A binder at this site on the actinomycete enamine deaminase RidA faces a mixed surface: charged and amide side chains that must trade water for new partners, beside small hydrophobic groups. The binder here is a 113-residue nanobody. All structures, and the effect of every edit, are computed rather than measured.

Target sequence: MTAREPIRTSDAPPPAGSYSQAIRHQGLVWLAGQTPRTSDGARLNDSSFEVQARQALQNTEAVAVAAGTSLQHAVSVTVYLRDPEDRTEFDDLWRDFVTVPYPARAIVQSDLPGFDIEISAVCAIPE

Starting nanobody: EVQLVESGGGVVQPGGSLRLSCVASRIDIRNNLMAWYRQTPGNQRDWLATITPSGSAAYADSVKGRFTVSRDNAKNTVYLQMNSLRPEDTALYYCRDLYYGYWGQGTLVTVSS

Structure prediction before any mutation:
Amino acid sequence: MTAREPIRTSDAPPPAGSYSQAIRHQGLVWLAGQTPRTSDGARLNDSSFEVQARQALQNTEAVAVAAGTSLQHAVSVTVYLRDPEDRTEFDDLWRDFVTVPYPARAIVQSDLPGFDIEISAVCAIPE
Amino acid sequence: EVQLVESGGGVVQPGGSLRLSCVASRIDIRNNLMAWYRQTPGNQRDWLATITPSGSAAYADSVKGRFTVSRDNAKNTVYLQMNSLRPEDTALYYCRDLYYGYWGQGTLVTVSS
């Protein structure tokens, strides 16, 4: 009987298309990909990788918190990087949002349109 | 020199309450996610709660229902209200700015039976 529940928060960028910021269903939250946009829609494409990554991570966490969870409860995270050389810097930054046990993670190079990073995640709702 | 300064720690009996404060200086936290952690000797810092700029919050299972995180953006301050305290809550408590990653110095909470 559990319907899929869309999540919406003003603490992250509004959807730029036909998608929800997240869907909560049966104890899991599927988070949409987050890019380095601020909650009011400004794009950080010309900023350093660090600034872009911190913004994408904060957006992901903001949506997770609005859904009743956190990246602290992530089970799966996929990170798209325009430059695979940024992998090490990303790993340093993301430790601010996760602790052991770490989620399953993939980092994949992708030709992102004008920005350096996108983050998609699935989080568990803590019991 | 950015600073997060926790206060409000102390000694309390089991079942008691404390309110912790975290005042930020030389950093504007109004648009940042803020979090509380605690640490016991020999262990990693444990996440407790995260609060968004608009006031949405998530909690670790161990404190849900007993602890409440809140913020006063005009005072550049985050709070942790701790109720129904237990001896297991004895720890050094830290606030953290998740956007930049700054840590406070910590404030000690002791719940003595």

Numbering runs sequentially along each chain, not by an antibody scheme. Each variant edits the incumbent, the best nanobody so far.

## Variant 1: Ala58→Met, Tyr99→Glu

Binder Ala58, in CDR2, rests on target Val65, while Tyr99, in CDR3, lies against the target's helical Gln55 and Gln58. Together, the edits seem strongly unfavorable to predicted binding. No reliable pose emerges, so contacts cannot explain the loss, and the starting design stays.

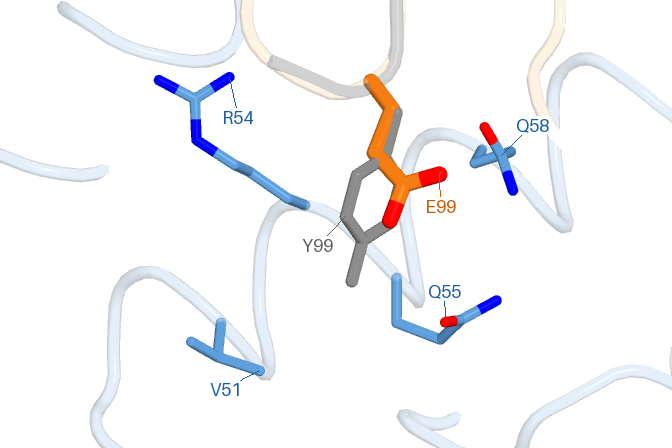
Tyr99→Glu, overlaid on the earlier pose near target Gln55 and Gln58, with the old side chain gray, the new orange and target residues blue. Only one of the repeated predictions is pictured each time, with dashes for its possible hydrogen bonds; the text counts only contacts that most of the models share.

## Variant 2: Leu33→Asn

Leu33, in CDR1, touches target Gln58, Glu61 and Ala62, its backbone hydrogen-bonding to Gln58. With asparagine, predicted binding goes up, and this variant becomes the incumbent. Asn33 keeps that bond and adds one to the Gln58 backbone, while binder Thr50 gains a bond to target Glu61. A small amide probably suits these polar surroundings better than leucine.

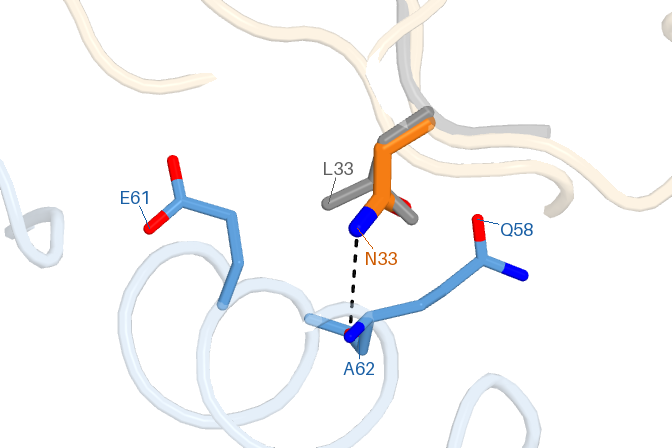
Leu33→Asn beside target Gln58, Glu61 and Ala62.

## Variant 3: Asn32→Phe

Asn32, in CDR1, only grazes target Gln58. The edit leaves the binder roughly on par with the incumbent in predicted binding and is not kept. Phenylalanine makes equally little contact, which may explain the indifference.

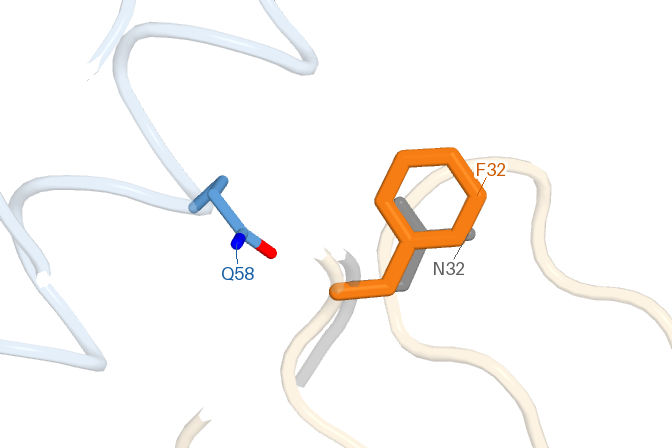
Asn32→Phe near target Gln58.

## Variant 4: Tyr99→Trp, Tyr100→Glu

Both CDR3 tyrosines hydrogen-bond through their backbones to target Arg54. Under these edits, modelled binding is much worse. Trp99 retains the old contacts, but Glu100 loses its bond, and binder Asn33 stops packing against target Gln58. The loops may sit less well, though neither edit can be blamed alone.

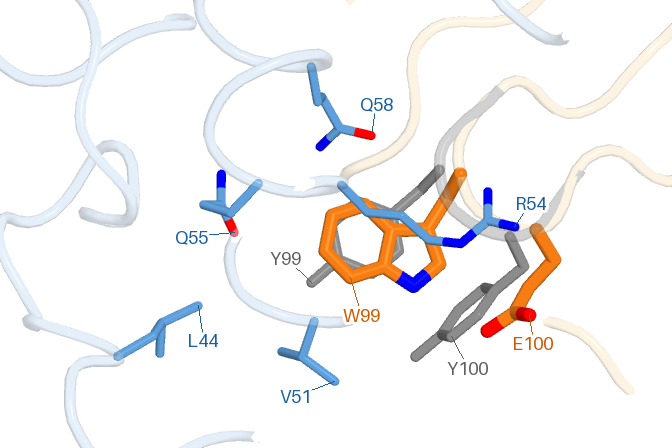
Tyr99→Trp and Tyr100→Glu with target Arg54, Gln55 and Gln58.

## Variant 5: Ser54→Gln, Tyr100→Asp

Ser54, in CDR2, bonds to the target's loop residue Asp11 through both backbone and hydroxyl; binder Tyr100 bonds to target Arg54. In the incumbent, this pair appears highly unfavorable to computed binding. Without a dependable pose, the cause remains open.

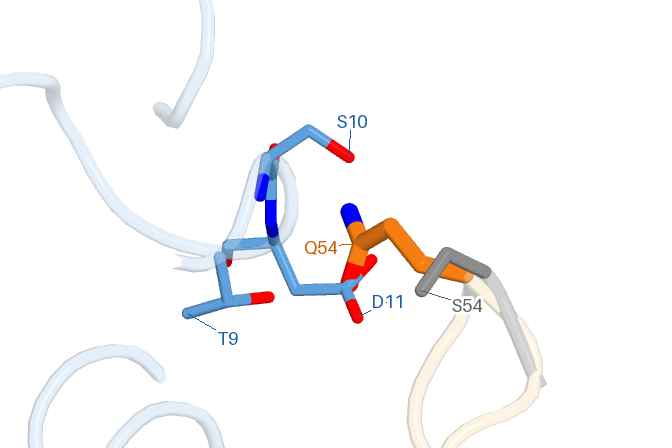
Ser54→Gln, overlaid on the earlier pose near target Thr9, Ser10 and Asp11.

## Variant 6: Ser54→Lys, Ser56→Arg

Binder Ser54 holds target Asp11, while nearby Ser56 only skims target Asp11, Val65 and Ala66. Predicted binding falls far below the incumbent's. Lys54 and Arg56 gain hydrogen bonds to target Ser10 and Ala66, respectively, but Asp11 loses both the serine hydroxyl and its packing with binder Pro53. The new contacts perhaps cannot repay that lost fit.

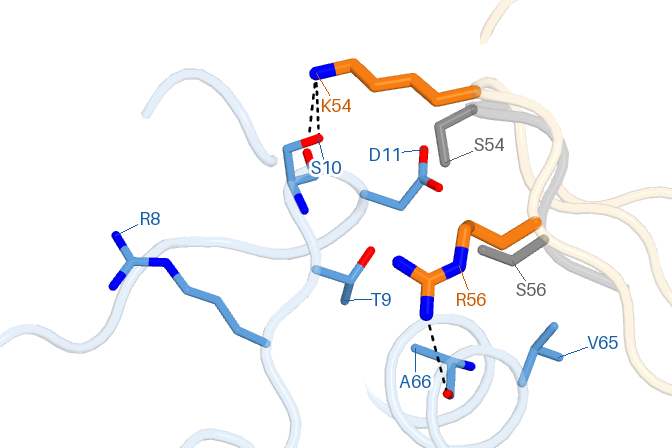
Ser54→Lys and Ser56→Arg with target Ser10, Asp11 and Ala66.

## Variant 7: Asn32→Phe, Tyr100→Trp

Binder Asn32 grazes target Gln58, and binder Tyr100 offers target Arg54 a backbone bond. The edits make the binder superior in predicted binding, and both are carried forward. Trp100 keeps the bond and also lies against Arg54, while binder Asn33 gains another bond to Gln58. Since Asn32→Phe alone changes little, tryptophan is the likelier cause: its broad ring is a good partner for arginine.

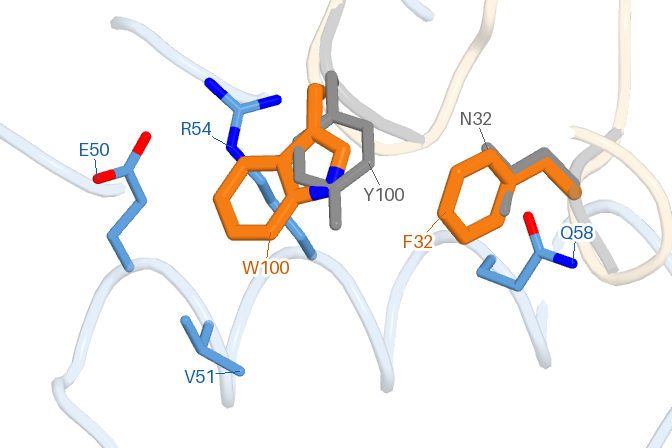
Tyr100→Trp and Asn32→Phe with target Arg54 and Gln58.

## Variant 8: Pro53→Tyr

Pro53, in CDR2, sits against target Asp11. Under this edit, expected binding is worse. Tyr53 bonds to target Ser39 and the Asp11 backbone, but binder Asn33 loses packing and hydrogen bonds with target Gln58. Accommodating the larger ring plausibly disturbs CDR1.

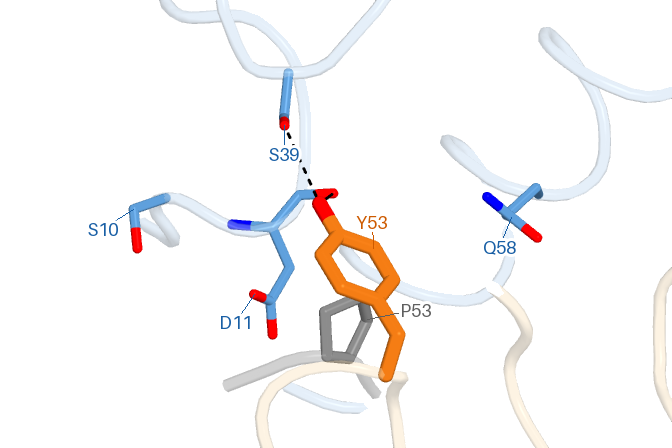
Pro53→Tyr with target Asp11, Ser39 and Gln58.

## Variant 9: Phe32→Leu, Pro53→Gly

Binder Phe32 hardly reaches target Gln58, whereas Pro53 presses on target Asp11. These edits seem unfavorable to modelled binding. Leu32 stays peripheral, Gly53 nearly loses Asp11, and binder Asn33 gives up a bond to Gln58. Glycine may leave the loop too flexible, although its effect is not isolated.

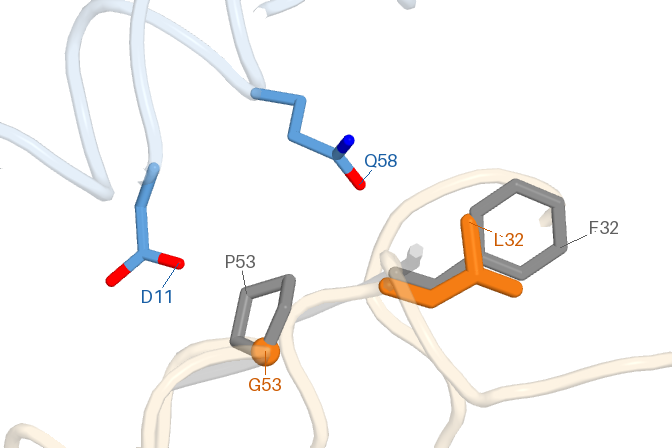
Pro53→Gly and Phe32→Leu with target Asp11 and Gln58.

## Variant 10: Asn31→Ser, Tyr99→Ser

The backbone of Asn31, in CDR1, bonds to target Gln58; binder Tyr99 spans target Arg54, Gln55 and Gln58. With two serines, predicted binding drops steeply. Both keep their backbone bonds, and Ser99 bonds to Gln58, but the ring's packing disappears, and binder Asn33 and Trp100 lose hydrogen bonds. The ring may help seat both loops.

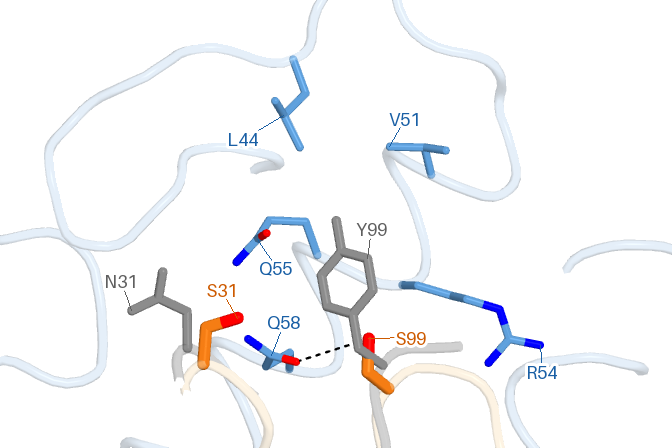
Tyr99→Ser and Asn31→Ser with target Arg54, Gln55 and Gln58.

## Variant 11: Pro53→Arg, Arg96→Tyr

Binder Pro53 touches target Asp11, and Arg96, in CDR3, forms a salt bridge with target Asp96. The resulting binder is predicted to be far inferior to the incumbent. Arg53 gains a salt bridge to Asp11, but Tyr96 replaces the original bridge with a hydrogen bond, and CDR3 loses contacts with target Arg54. One ion pair apparently need not substitute for another.

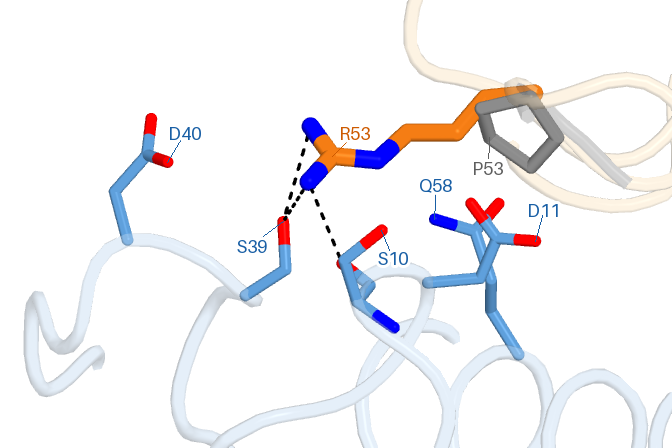
Pro53→Arg near target Ser10, Asp11 and Ser39.

## Variant 12: Thr50→His, Ala58→Asn

In CDR2, Thr50 bonds to target Glu61 and touches Val65, while Ala58 meets target Val65 and Thr69. Under these edits, computed binding is much worse. Larger polar groups might crowd this patch, but there is no trustworthy pose to show it.

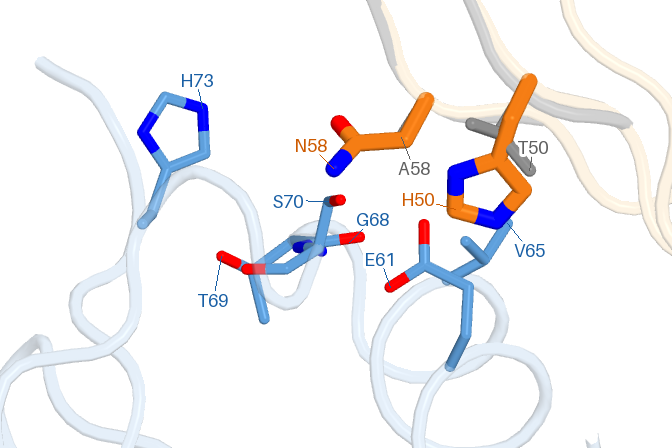
Thr50→His and Ala58→Asn, overlaid on the earlier pose near target Glu61, Val65 and Thr69.

## Variant 13: Phe32→Arg, Thr50→Pro

Binder Phe32 skims target Gln58, and Thr50 contacts target Glu61 and Val65. The pair seems inconsequential for predicted binding and is not kept. Arg32 remains peripheral; Pro50 keeps Val65 but loses Glu61. That hydrogen bond may be dispensable, or new packing by binder Asn33 and Trp47 may compensate.

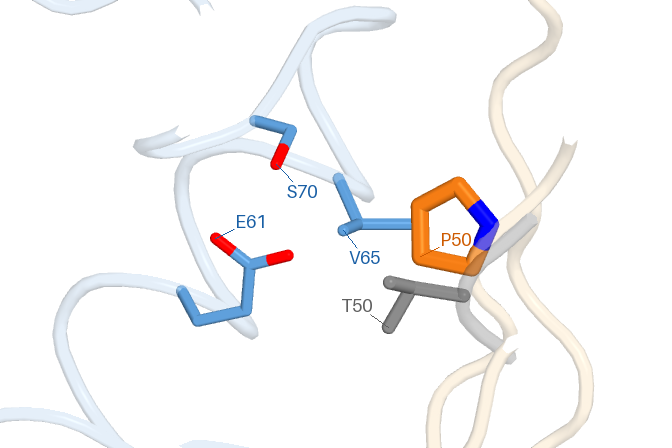
Thr50→Pro near target Glu61 and Val65.

## Variant 14: Ser56→Phe, Ala58→Leu

Binder Ser56 scarcely reaches target Asp11, Val65 and Ala66, while Ala58 rests on target Val65 and Thr69. Predicted binding rises, and both edits enter the incumbent. Phe56 covers target Thr9, Val65 and Ala66, and Leu58 meets target Gly68 and Thr69. Burying more nonpolar surface probably outweighs binder Thr50's lost bond to target Glu61, though the credit cannot be divided between the edits.

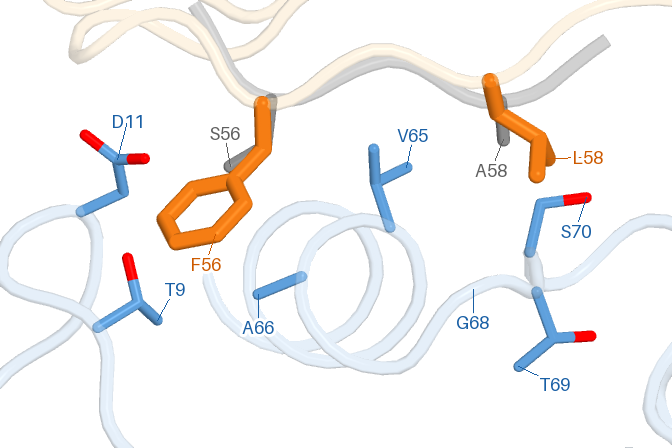
Ser56→Phe and Ala58→Leu with target Thr9, Val65, Ala66, Gly68 and Thr69.

## Variant 15: Tyr99→Glu

Binder Tyr99 lies across target Arg54, Gln55 and Gln58 and hydrogen-bonds to Gln55. This single edit makes the binder far inferior in predicted binding. No convincing pose forms. Despite the nearby arginine, a carboxylate presumably cannot replace the ring's packing, which may also account for variant 1.

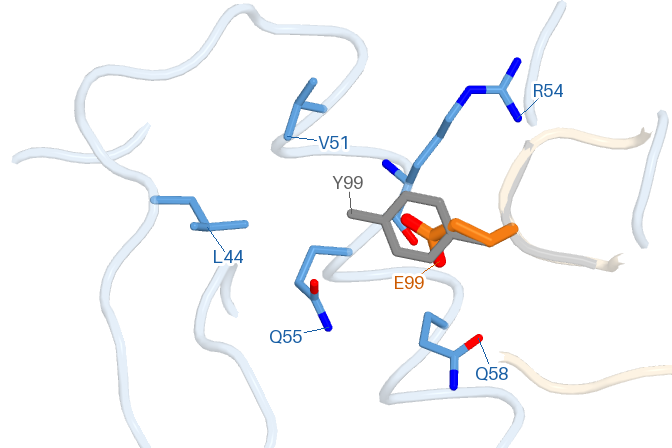
Tyr99→Glu, overlaid on the earlier pose near target Arg54, Gln55 and Gln58.

## Variant 16: Pro53→Ile, Phe56→Ser

Binder Pro53 contacts target Asp11, and Phe56 covers target Thr9, Val65 and Ala66. Under these edits, modelled binding is far worse, and the incumbent stands. The pose is uncertain, so lost loop rigidity and lost aromatic packing are only possible explanations.

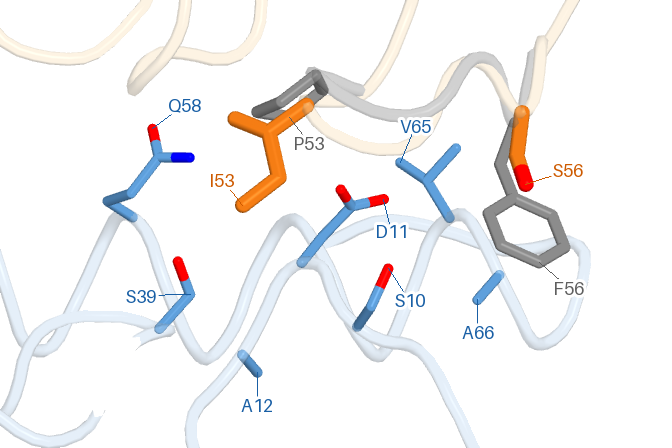
Phe56→Ser and Pro53→Ile, overlaid on the earlier pose near target Asp11, Val65 and Ala66.

## What the predictions favor

The best design is variant 14, predicted to bind far better than the start. It carries Asn32→Phe, Leu33→Asn, Ser56→Phe, Ala58→Leu and Tyr100→Trp.

Final sequence: EVQLVESGGGVVQPGGSLRLSCVASRIDIRNFNMAWYRQTPGNQRDWLATITPSGFALYADSVKGRFTVSRDNAKNTVYLQMNSLRPEDTALYYCRDLYWGYWGQGTLVTVSS

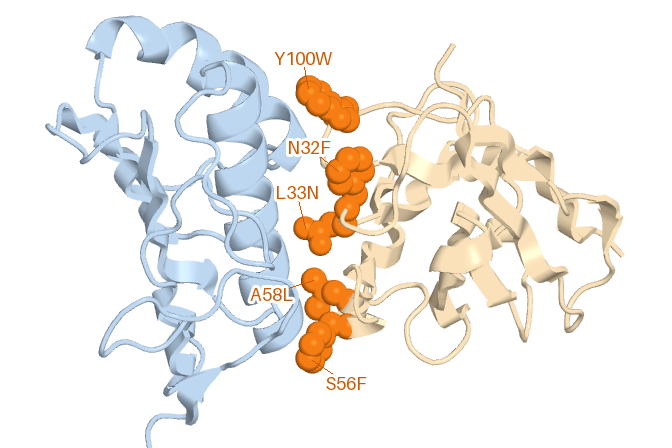
The final complex, with the target pale blue, the binder pale orange and side chains that differ from the start as orange spheres.

Along the target helix bearing Arg54, Gln55 and Gln58, the predictions favor a small amide at binder position 33, tyrosine at 99 and tryptophan at 100. They favor keeping the binder's compact Thr52, Pro53 and Ser54 around target Asp11, and binder Arg96 paired with target Asp96. Hydrophobic side chains at binder 56 and 58, taken together, suit the target patch from Val65 to Thr69, while binder position 32 appears tolerant.

The predictions argue against replacing binder Tyr99 or Pro53. On the weaker evidence of paired edits, they also discourage acids at 100 and long side chains at 54. A new hydrogen bond or salt bridge is unlikely to help if it unsettles the contacts at target Asp11, Arg54 or Gln58.